Scientist: The target is a bacterial Rrf2 family transcriptional regulator: MLSITSQYALRALSHLARQTEGAVLGRDLAESVEIPANYLSKVLLVLRNAGLVDTTRGSGGGYRLRRPADEIRLIDVVELFEEISPGPHASLFEY

The starting binder is a nanobody, numbered sequentially along its chain: QVQLQESGGGLVQTGGSLRLSCKASGRIPAGYALAWSRQAPGKQREFVASINVLMGNTYYSGSVKGRFTVSRDNAKETVYLQMNDLKPEDSAVYYCAAGRSDTGLLPEEDVRYWGRGTQVTVSS

In silico complex, binder last:
């Protein structure tokens, strides 16, 4: 069961994973994933500090994945926002 | 994996002020809220105030709204409760709490970590 903040983070990362043409402006990302812009900026800061996204400067700036999408596991993201308590049969899985 | 340690409690006169601190020993996940609850002798523990770690929005119980302010120092992993215009009915052990919250409100059933508590006594 994922928190709404974890879901927002995964939604943003999934959108960035689909982009092949450079960085996505924060406001365009927020609109595309339907997350309030101020909320998304806080989430993206956490993701950047964790090394999952990069930012670029200037008028063409924005956000992009720092690592290939297939190297980002669900737990790498979710643990930033909540604790996961694996049960006896719990497993980690790919993003 | 997080320990919470309250400080700043003590004896204060009615109408006075006191500031409580709660320091976390580990990282608080960004989807968590930090909260203050209190328990007076013979009563159930009750919610006082909370703050969302990510967004910084705050909640207050009706009995303290306007008199208490919760805040957080991001750099120190510390949450504060500024208590003004204190009344004898504010006397209690005050507990720091942390747990997952989508809204910033932290009901007791959602609390993951409790502190040991600090006594606040308001005299007439």
């Amino acid at each position: 069961m994922l928190s709404i903040t974890s879901q927002y983070a995964l939604r943003a990362l999934s959108h960035l994973a689909r982009q092949t043409e450079g960085a996505v402006l924060g406001r365009d990302l927020a609109e595309s994933v339907e997350i309030p812009a101020n909320y998304l900026s806080k989430v993206l800061l956490v993701l950047r500090n964790a090394g999952l996204v990069d930012t670029t400067r200037g008028s063409g700036g924005g956000y992009r994945l720092r690592r290939p999408a297939d190297e980002i596991r669900l737990i790498d993201v979710v643990e930033l926002f909540e604790e996961i308590s694996p049960g006896p049969h719990a497993s980690l899985f790919e993003y | 994996q997080v320990q919470l340690q309250e400080s700043g409690g003590g004896l204060v006169q009615t109408g006075g002020s006191l500031r409580l601190s709660c320091k976390a020993s580990g990282r608080i996940p960004a989807g968590y809220a930090l909260a203050w609850s209190r328990q007076a002798p013979g009563k159930q523990r009750e919610f006082v105030a909370s703050i969302n770690v990510l967004m910084g929005n705050t909640y207050y119980s009706g009995s303290v709204k306007g008199r208490f302010t919760v805040s957080r120092d991001n750099a120190k992993e510390t949450v504060y409760l500024q208590m003004n215009d204190l009344k004898p009915e504010d006397s209690a052990v005050y507990y720091c709490a942390a747990g997952r919250s989508d809204t910033g409100l932290l009901p007791e059933e959602d609390v993951r970590y409790w502190g040991r508590g600090t006594q606040v006594t308001v005299s007439s």

Colleague: All the structures and binding outcomes here are computed predictions, not assay measurements.

Scientist: The first round changes the binder's proline 29 to threonine, in the CDR1 loop. Is that an improvement?

Colleague: The starting design has no reliable placement on the target, so Pro29's contacts are unknown. The substitution is a predicted step backward, and the variant is just as hard to place. The start remains the template, the best design so far, on which each substitution is made.

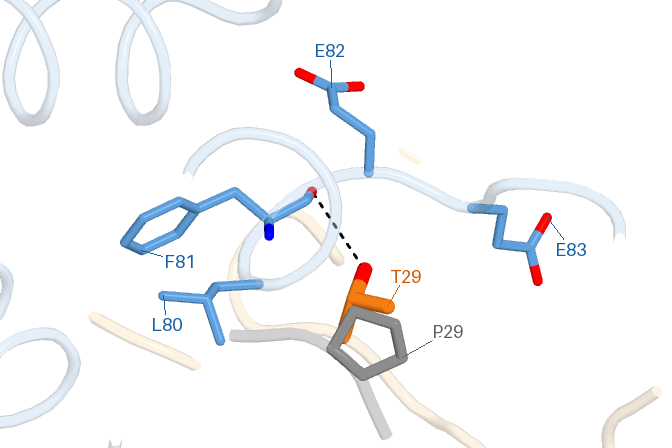
Proline 29 to threonine near target Leu80, Phe81 and Glu82, with the old side chain gray, the new one orange and target residues blue. The close-ups each come from a single predicted structure, whose polar contacts are dashed; the description keeps to bonds found in a majority of the models.

Scientist: How would you rate leucine 54 to phenylalanine, in CDR2?

Colleague: Leu54 has no assignable partners. The change is most likely harmful to predicted binding, and without a dependable pose the cause is unclear. Leucine stays.

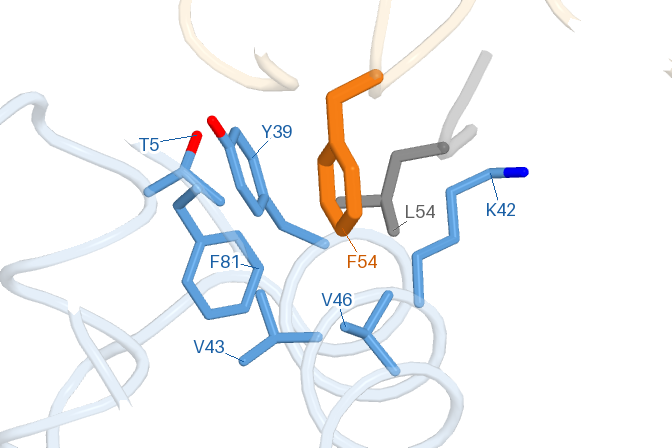
Leucine 54 to phenylalanine near target Tyr39, Val43, Val46 and Phe81.

Scientist: What's tyrosine 32 to asparagine, in CDR1, likely to do?

Colleague: Tyr32's contacts are also undefined. The substitution is expected to diminish binding, so it is dropped. Losing the aromatic ring may matter, though no trustworthy structure shows how.

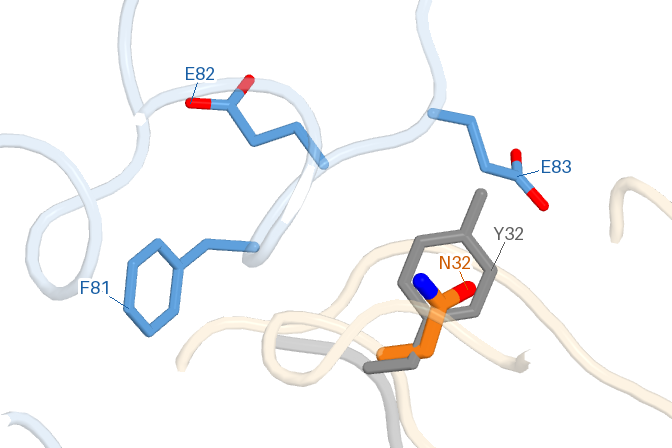
Tyrosine 32 to asparagine near target Phe81, Glu82 and Glu83.

Scientist: Would alanine 30 to glycine, in CDR1, compromise the binder's hold?

Colleague: What Ala30 touches is uncertain, but yes, the predicted hold weakens, and alanine stays. The pose remains unresolved. Removing the methyl group could cost packing or make the loop too flexible.

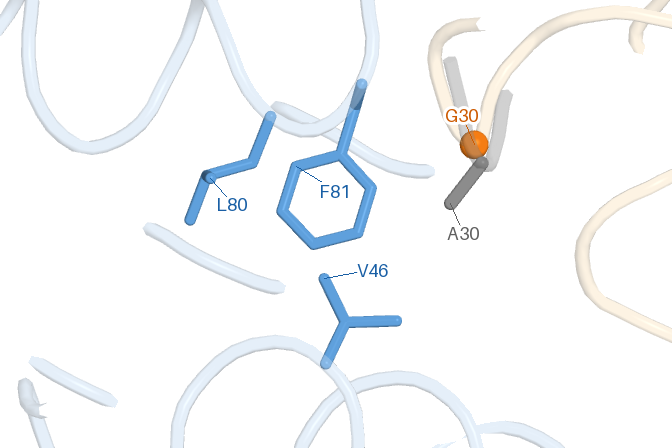
Alanine 30 to glycine near target Val46, Leu80 and Phe81.

Scientist: Does tyrosine 32 to alanine improve on the template?

Colleague: Tyr32 still has no defined partner. The prediction is a step backward, again with no clear pose, so tyrosine stays. Neither a polar replacement nor a small nonpolar one seems to make up for the ring.

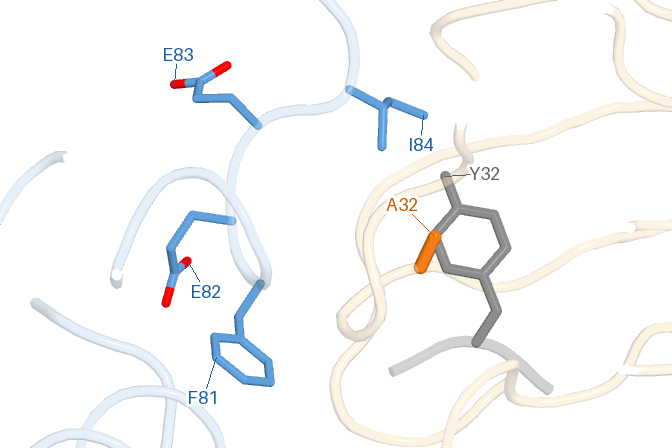
Tyrosine 32 to alanine near target Phe81, Glu82, Glu83 and Ile84.

Scientist: How do you rate leucine 54 to methionine?

Colleague: Leu54's partners remain unknown. The substitution is predicted to be beneficial, and this variant becomes the template. It takes a defined pose, with Met54 nestled against the target's Thr5, Tyr39, Lys42, Val43, Val46 and Phe81. A flexible, unbranched chain probably fits this largely hydrophobic patch of helical residues better than branched leucine or rigid phenylalanine.

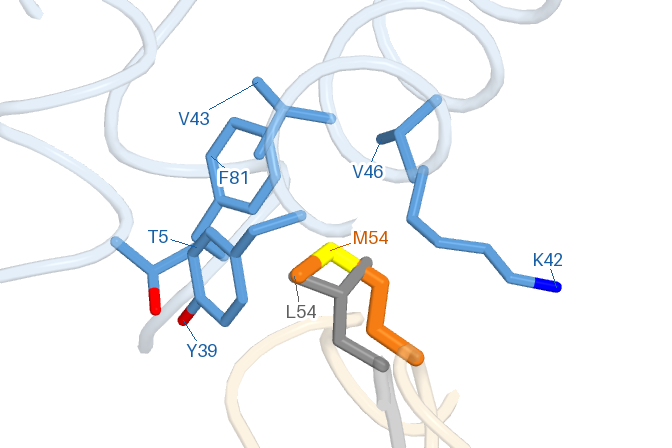
Leucine 54 to methionine near target Thr5, Tyr39, Lys42, Val43, Val46 and Phe81.

Scientist: What should tyrosine 113 to valine, in CDR3, do to binding?

Colleague: Tyr113 rests against the target's Glu83 and hydrogen-bonds to it. Valine is expected to diminish binding and is not kept. It makes no lasting target contact, and the binder's Arg112 loses its salt bridge to Glu83 too. Tyrosine may help position that glutamate for its neighbor.

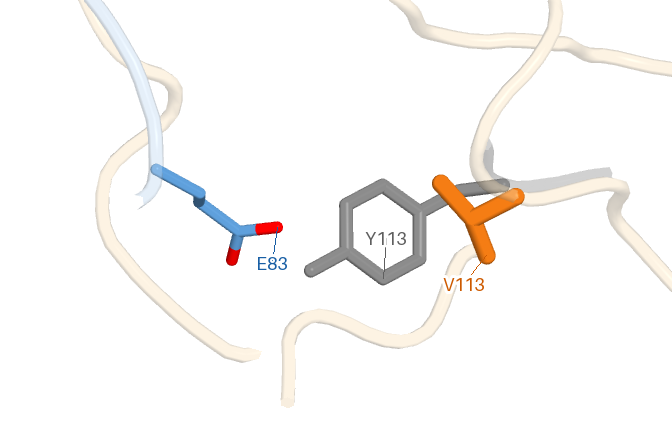
Tyrosine 113 to valine near target Glu83.

Scientist: Would aspartate 102 to leucine, in CDR3, compromise the hold?

Colleague: Asp102 hydrogen-bonds to the backbone of the target's Ile4 and Thr5 and to the Thr5 side chain, while touching Ile4. Yes, the predicted hold suffers severely, so aspartate stays. The variant has no reliable pose, probably because leucine's side chain cannot accept those hydrogen bonds.

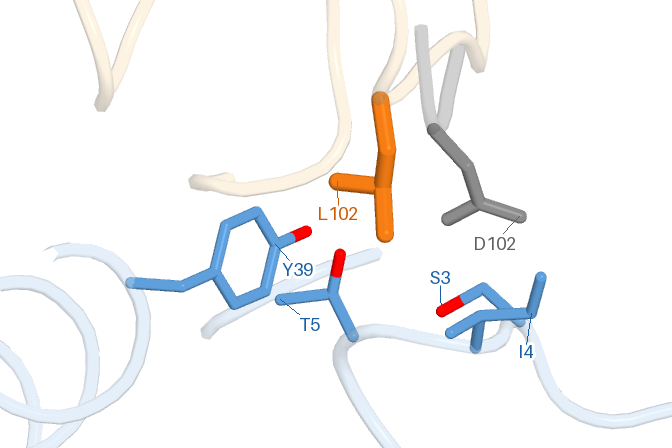
Aspartate 102 to leucine, laid onto the earlier design's pose, near target Ser3, Ile4, Thr5 and Tyr39.

Scientist: Is aspartate 102 to tyrosine an improvement?

Colleague: Asp102 starts with the same bonds to target Ile4 and Thr5. Tyrosine is a large predicted step backward and is discarded. The placement becomes uncertain, suggesting that a hydroxyl on a bulky ring cannot stand in for a compact, charged carboxylate.

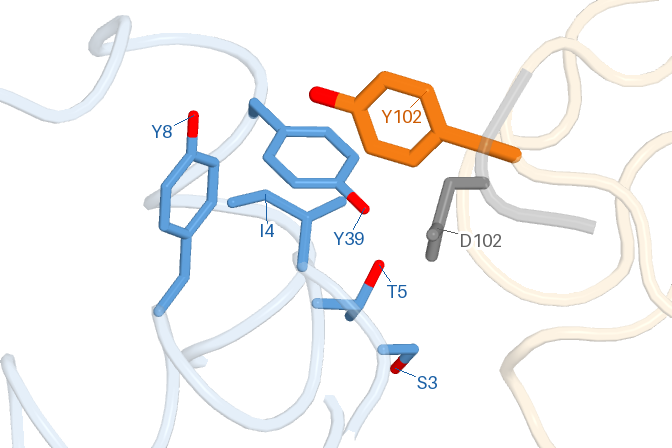
Aspartate 102 to tyrosine near target Ile4, Thr5, Tyr8 and Tyr39.

Scientist: How would you rate tyrosine 113 to phenylalanine?

Colleague: Tyr113 has its packing and hydrogen bond with target Glu83. The change is most likely harmful to modelled binding, so tyrosine remains. No clear pose emerges. Since only the hydroxyl is removed, its bond to Glu83 probably matters.

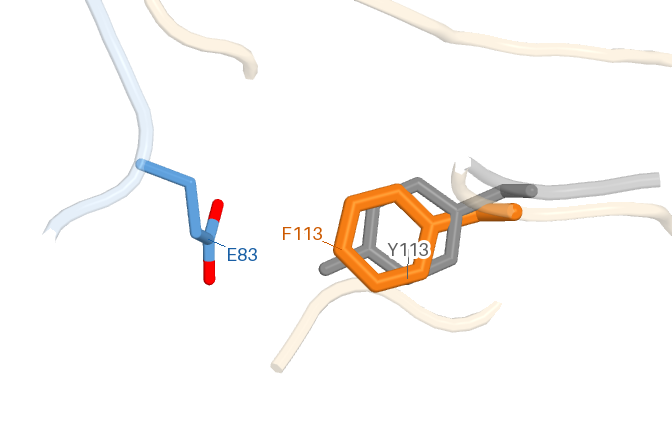
Tyrosine 113 to phenylalanine near target Glu83.

Scientist: What's tyrosine 32 to leucine likely to do?

Colleague: In this template Tyr32 lies against target Glu83. Leucine is predicted to diminish binding sharply and is dropped. The binder can no longer be placed with confidence. Hydrophobic bulk alone apparently cannot replace the flat ring.

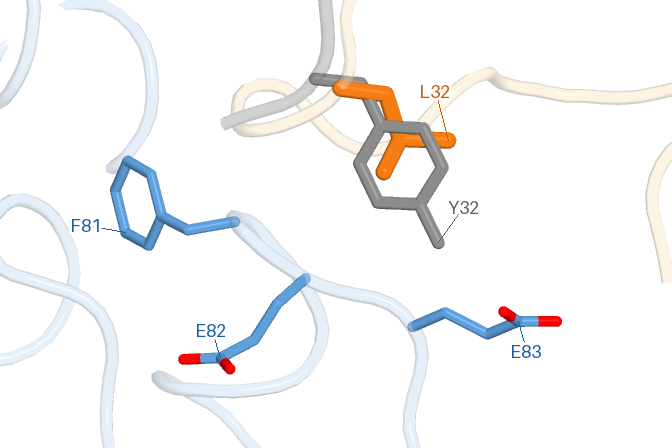
Tyrosine 32 to leucine near target Phe81, Glu82 and Glu83.

Scientist: Would glycine 31 to leucine, in CDR1, compromise the hold?

Colleague: Gly31 shares a backbone-to-backbone hydrogen bond with target Phe81. Harm is unlikely: the hold is predicted to tighten, and this becomes the template. Leu31 keeps that bond and adds packing against target Thr5 and Phe81. Elsewhere, the binder's Pro29 loses contact with Phe81, and its Arg100 with target Met1 and Ser3, but the newly covered nonpolar surface probably outweighs those losses.

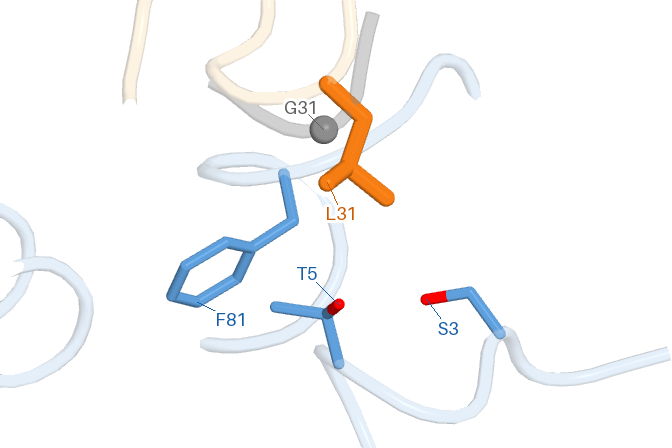
Glycine 31 to leucine near target Ser3, Thr5 and Phe81.

Scientist: Does arginine 27 to methionine, in CDR1, improve on that template?

Colleague: Arg27 leans on the target's Leu80. No, methionine is a large step backward in predicted binding, so arginine stays. The variant lacks a dependable pose. The position may need a polar tip, though arginine's packing contact alone doesn't explain the drop.

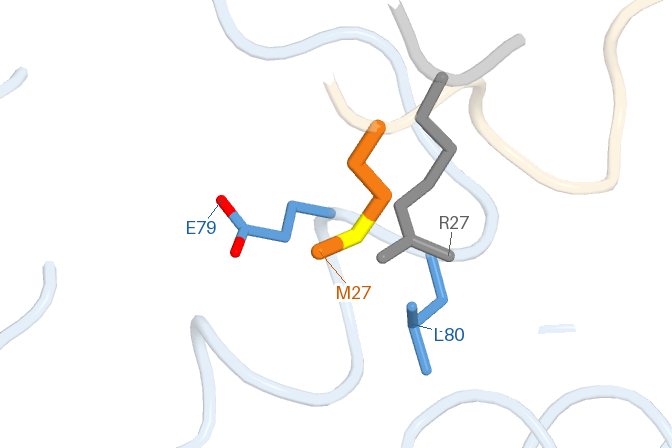
Arginine 27 to methionine near target Glu79 and Leu80.

Scientist: How do you rate arginine 27 to tyrosine?

Colleague: Arg27 again starts against target Leu80. The predicted effect is most likely neutral, so the template keeps arginine. Tyr27 touches Leu80 and hydrogen-bonds to its backbone, and the binder's Pro29 regains contact with target Phe81. Like arginine, tyrosine combines a packing surface with a polar end, which may be why it is tolerated.

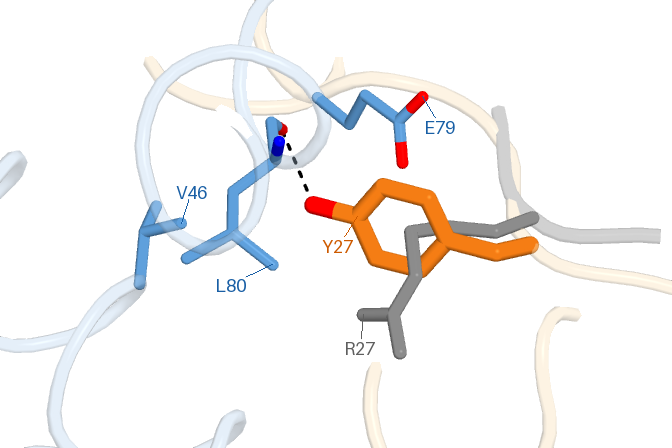
Arginine 27 to tyrosine near target Val46, Glu79 and Leu80.

Scientist: What's leucine 31 to aspartate likely to do?

Colleague: Leu31 covers target Thr5 and Phe81 and makes the backbone bond to Phe81. Aspartate is expected to diminish binding greatly, so leucine stays. The pose is no longer clear, plausibly because burying a charge beside Phe81 is costly, especially with the target's acidic Glu82 and Glu83 nearby.

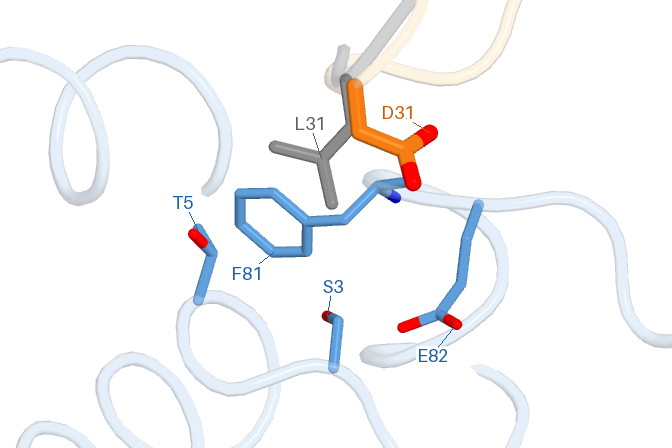
Leucine 31 to aspartate, laid onto the earlier design's pose, near target Thr5, Phe81 and Glu82.

Scientist: Would methionine 54 to tyrosine compromise the hold?

Colleague: Met54 sits among target Thr5, Tyr39, Lys42, Val43, Val46 and Phe81. Yes, the computed hold is far weaker, and methionine is retained. No convincing pose remains. Together with phenylalanine earlier, this suggests that the patch accommodates a rigid ring poorly.

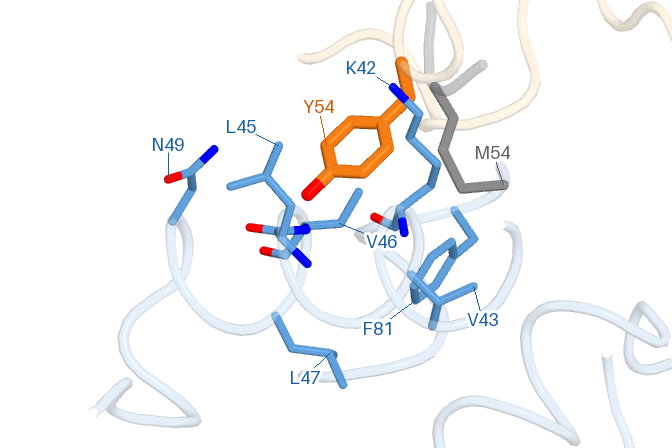
Methionine 54 to tyrosine, laid onto the earlier design's pose, near target Lys42, Val43, Val46 and Phe81.

Scientist: Is arginine 112 to leucine, in CDR3, an improvement?

Colleague: Arg112 touches target Glu83 and forms a salt bridge with it. No, leucine is a predicted step backward and is not kept. It has no persistent target contact, so the lost charge pairing is the likely cause.

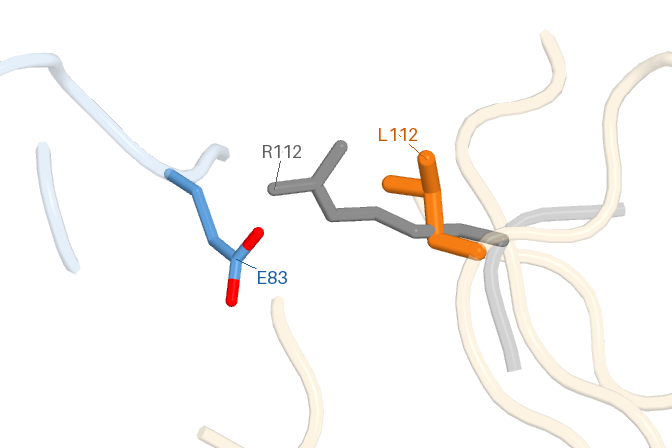
Arginine 112 to leucine near target Glu83.

Scientist: How would you rate tyrosine 32 to phenylalanine?

Colleague: Tyr32 now hydrogen-bonds to target Glu83 as well as lying against it. The change is most likely beneficial to predicted binding, and it enters the template. Phe32 keeps the packing without the hydrogen bond, while the binder's Arg112 stops packing against Glu83 but retains its salt bridge. Those contacts don't explain the gain. Perhaps the ring is what counts, and the hydroxyl costs more to pull from water than its bond repays.

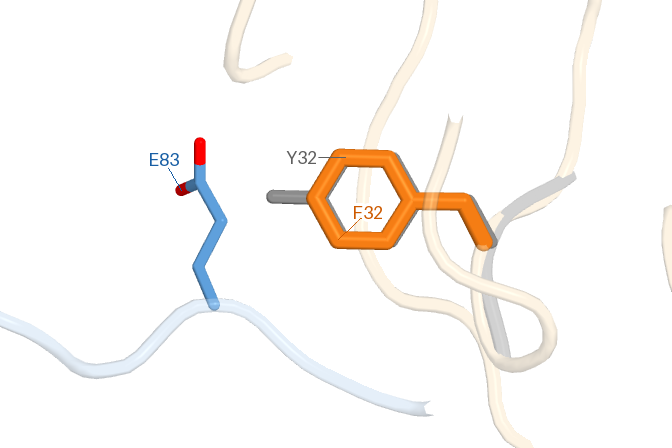
Tyrosine 32 to phenylalanine near target Glu83.

Scientist: What's alanine 30 to methionine likely to do?

Colleague: Ala30 fits against target Val46 and Phe81, with a backbone-to-backbone hydrogen bond to Leu80. Methionine is predicted to diminish binding sharply, so alanine stays. Met30 keeps those contacts, adding packing with Leu80 and a backbone bond with Phe81, but the binder's Met54 loses touch with target Lys42 and Val43. The longer side chain probably crowds Met54 partly off their shared patch.

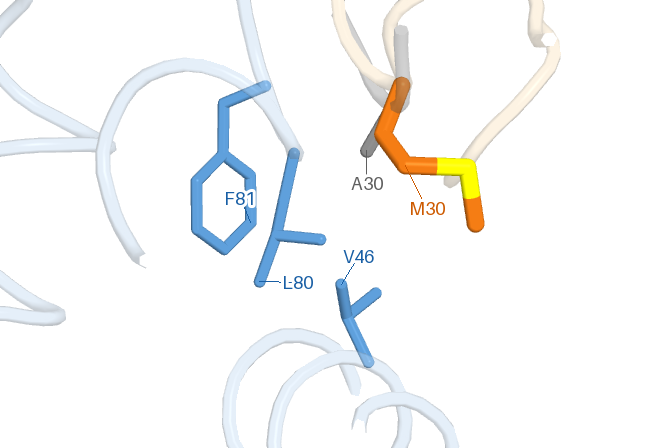
Alanine 30 to methionine near target Val46, Leu80 and Phe81.

Scientist: Which design is best overall?

Colleague: The one combining leucine 54 to methionine, glycine 31 to leucine and tyrosine 32 to phenylalanine. It is predicted to bind far better than the start, with a confidently modelled interface. Its sequence is: QVQLQESGGGLVQTGGSLRLSCKASGRIPALFALAWSRQAPGKQREFVASINVMMGNTYYSGSVKGRFTVSRDNAKETVYLQMNDLKPEDSAVYYCAAGRSDTGLLPEEDVRYWGRGTQVTVSS

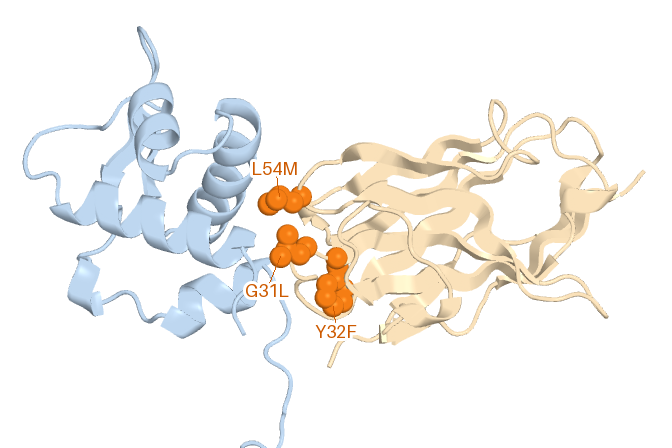
The whole final complex, with the target pale blue, the binder pale orange and the side chains that differ from the start as orange spheres.

Scientist: So what does this target want from a binder?

Colleague: The predictions favor well-fitted nonpolar side chains around the target's Val46 and Phe81. On the binder, that means flexible Met54, small Ala30 and hydrophobic Leu31, with the last two also pairing their backbones with target Leu80 and Phe81. The binder's Pro29 lies against target Phe81 and Glu82, and its Met55 against Tyr39 and Lys42. Binder position 27, beside target Leu80, seems to suit a large side chain with a polar end, such as arginine or tyrosine.

Around the target's Glu83, they favor an aromatic ring at binder position 32, preferably phenylalanine, a positive charge at 112 and tyrosine's hydroxyl at 113. They also favor keeping the binder's Asp102, although its bonds to target Ile4 and Thr5 appear in an earlier template and are not among the final contacts.

They argue against aromatic rings at binder position 54, a negative charge at 31, glycine at 30, methionine at 27 and removing the ring at 32. They also disfavor bulk at 30, where added contacts appear to come at Met54's expense.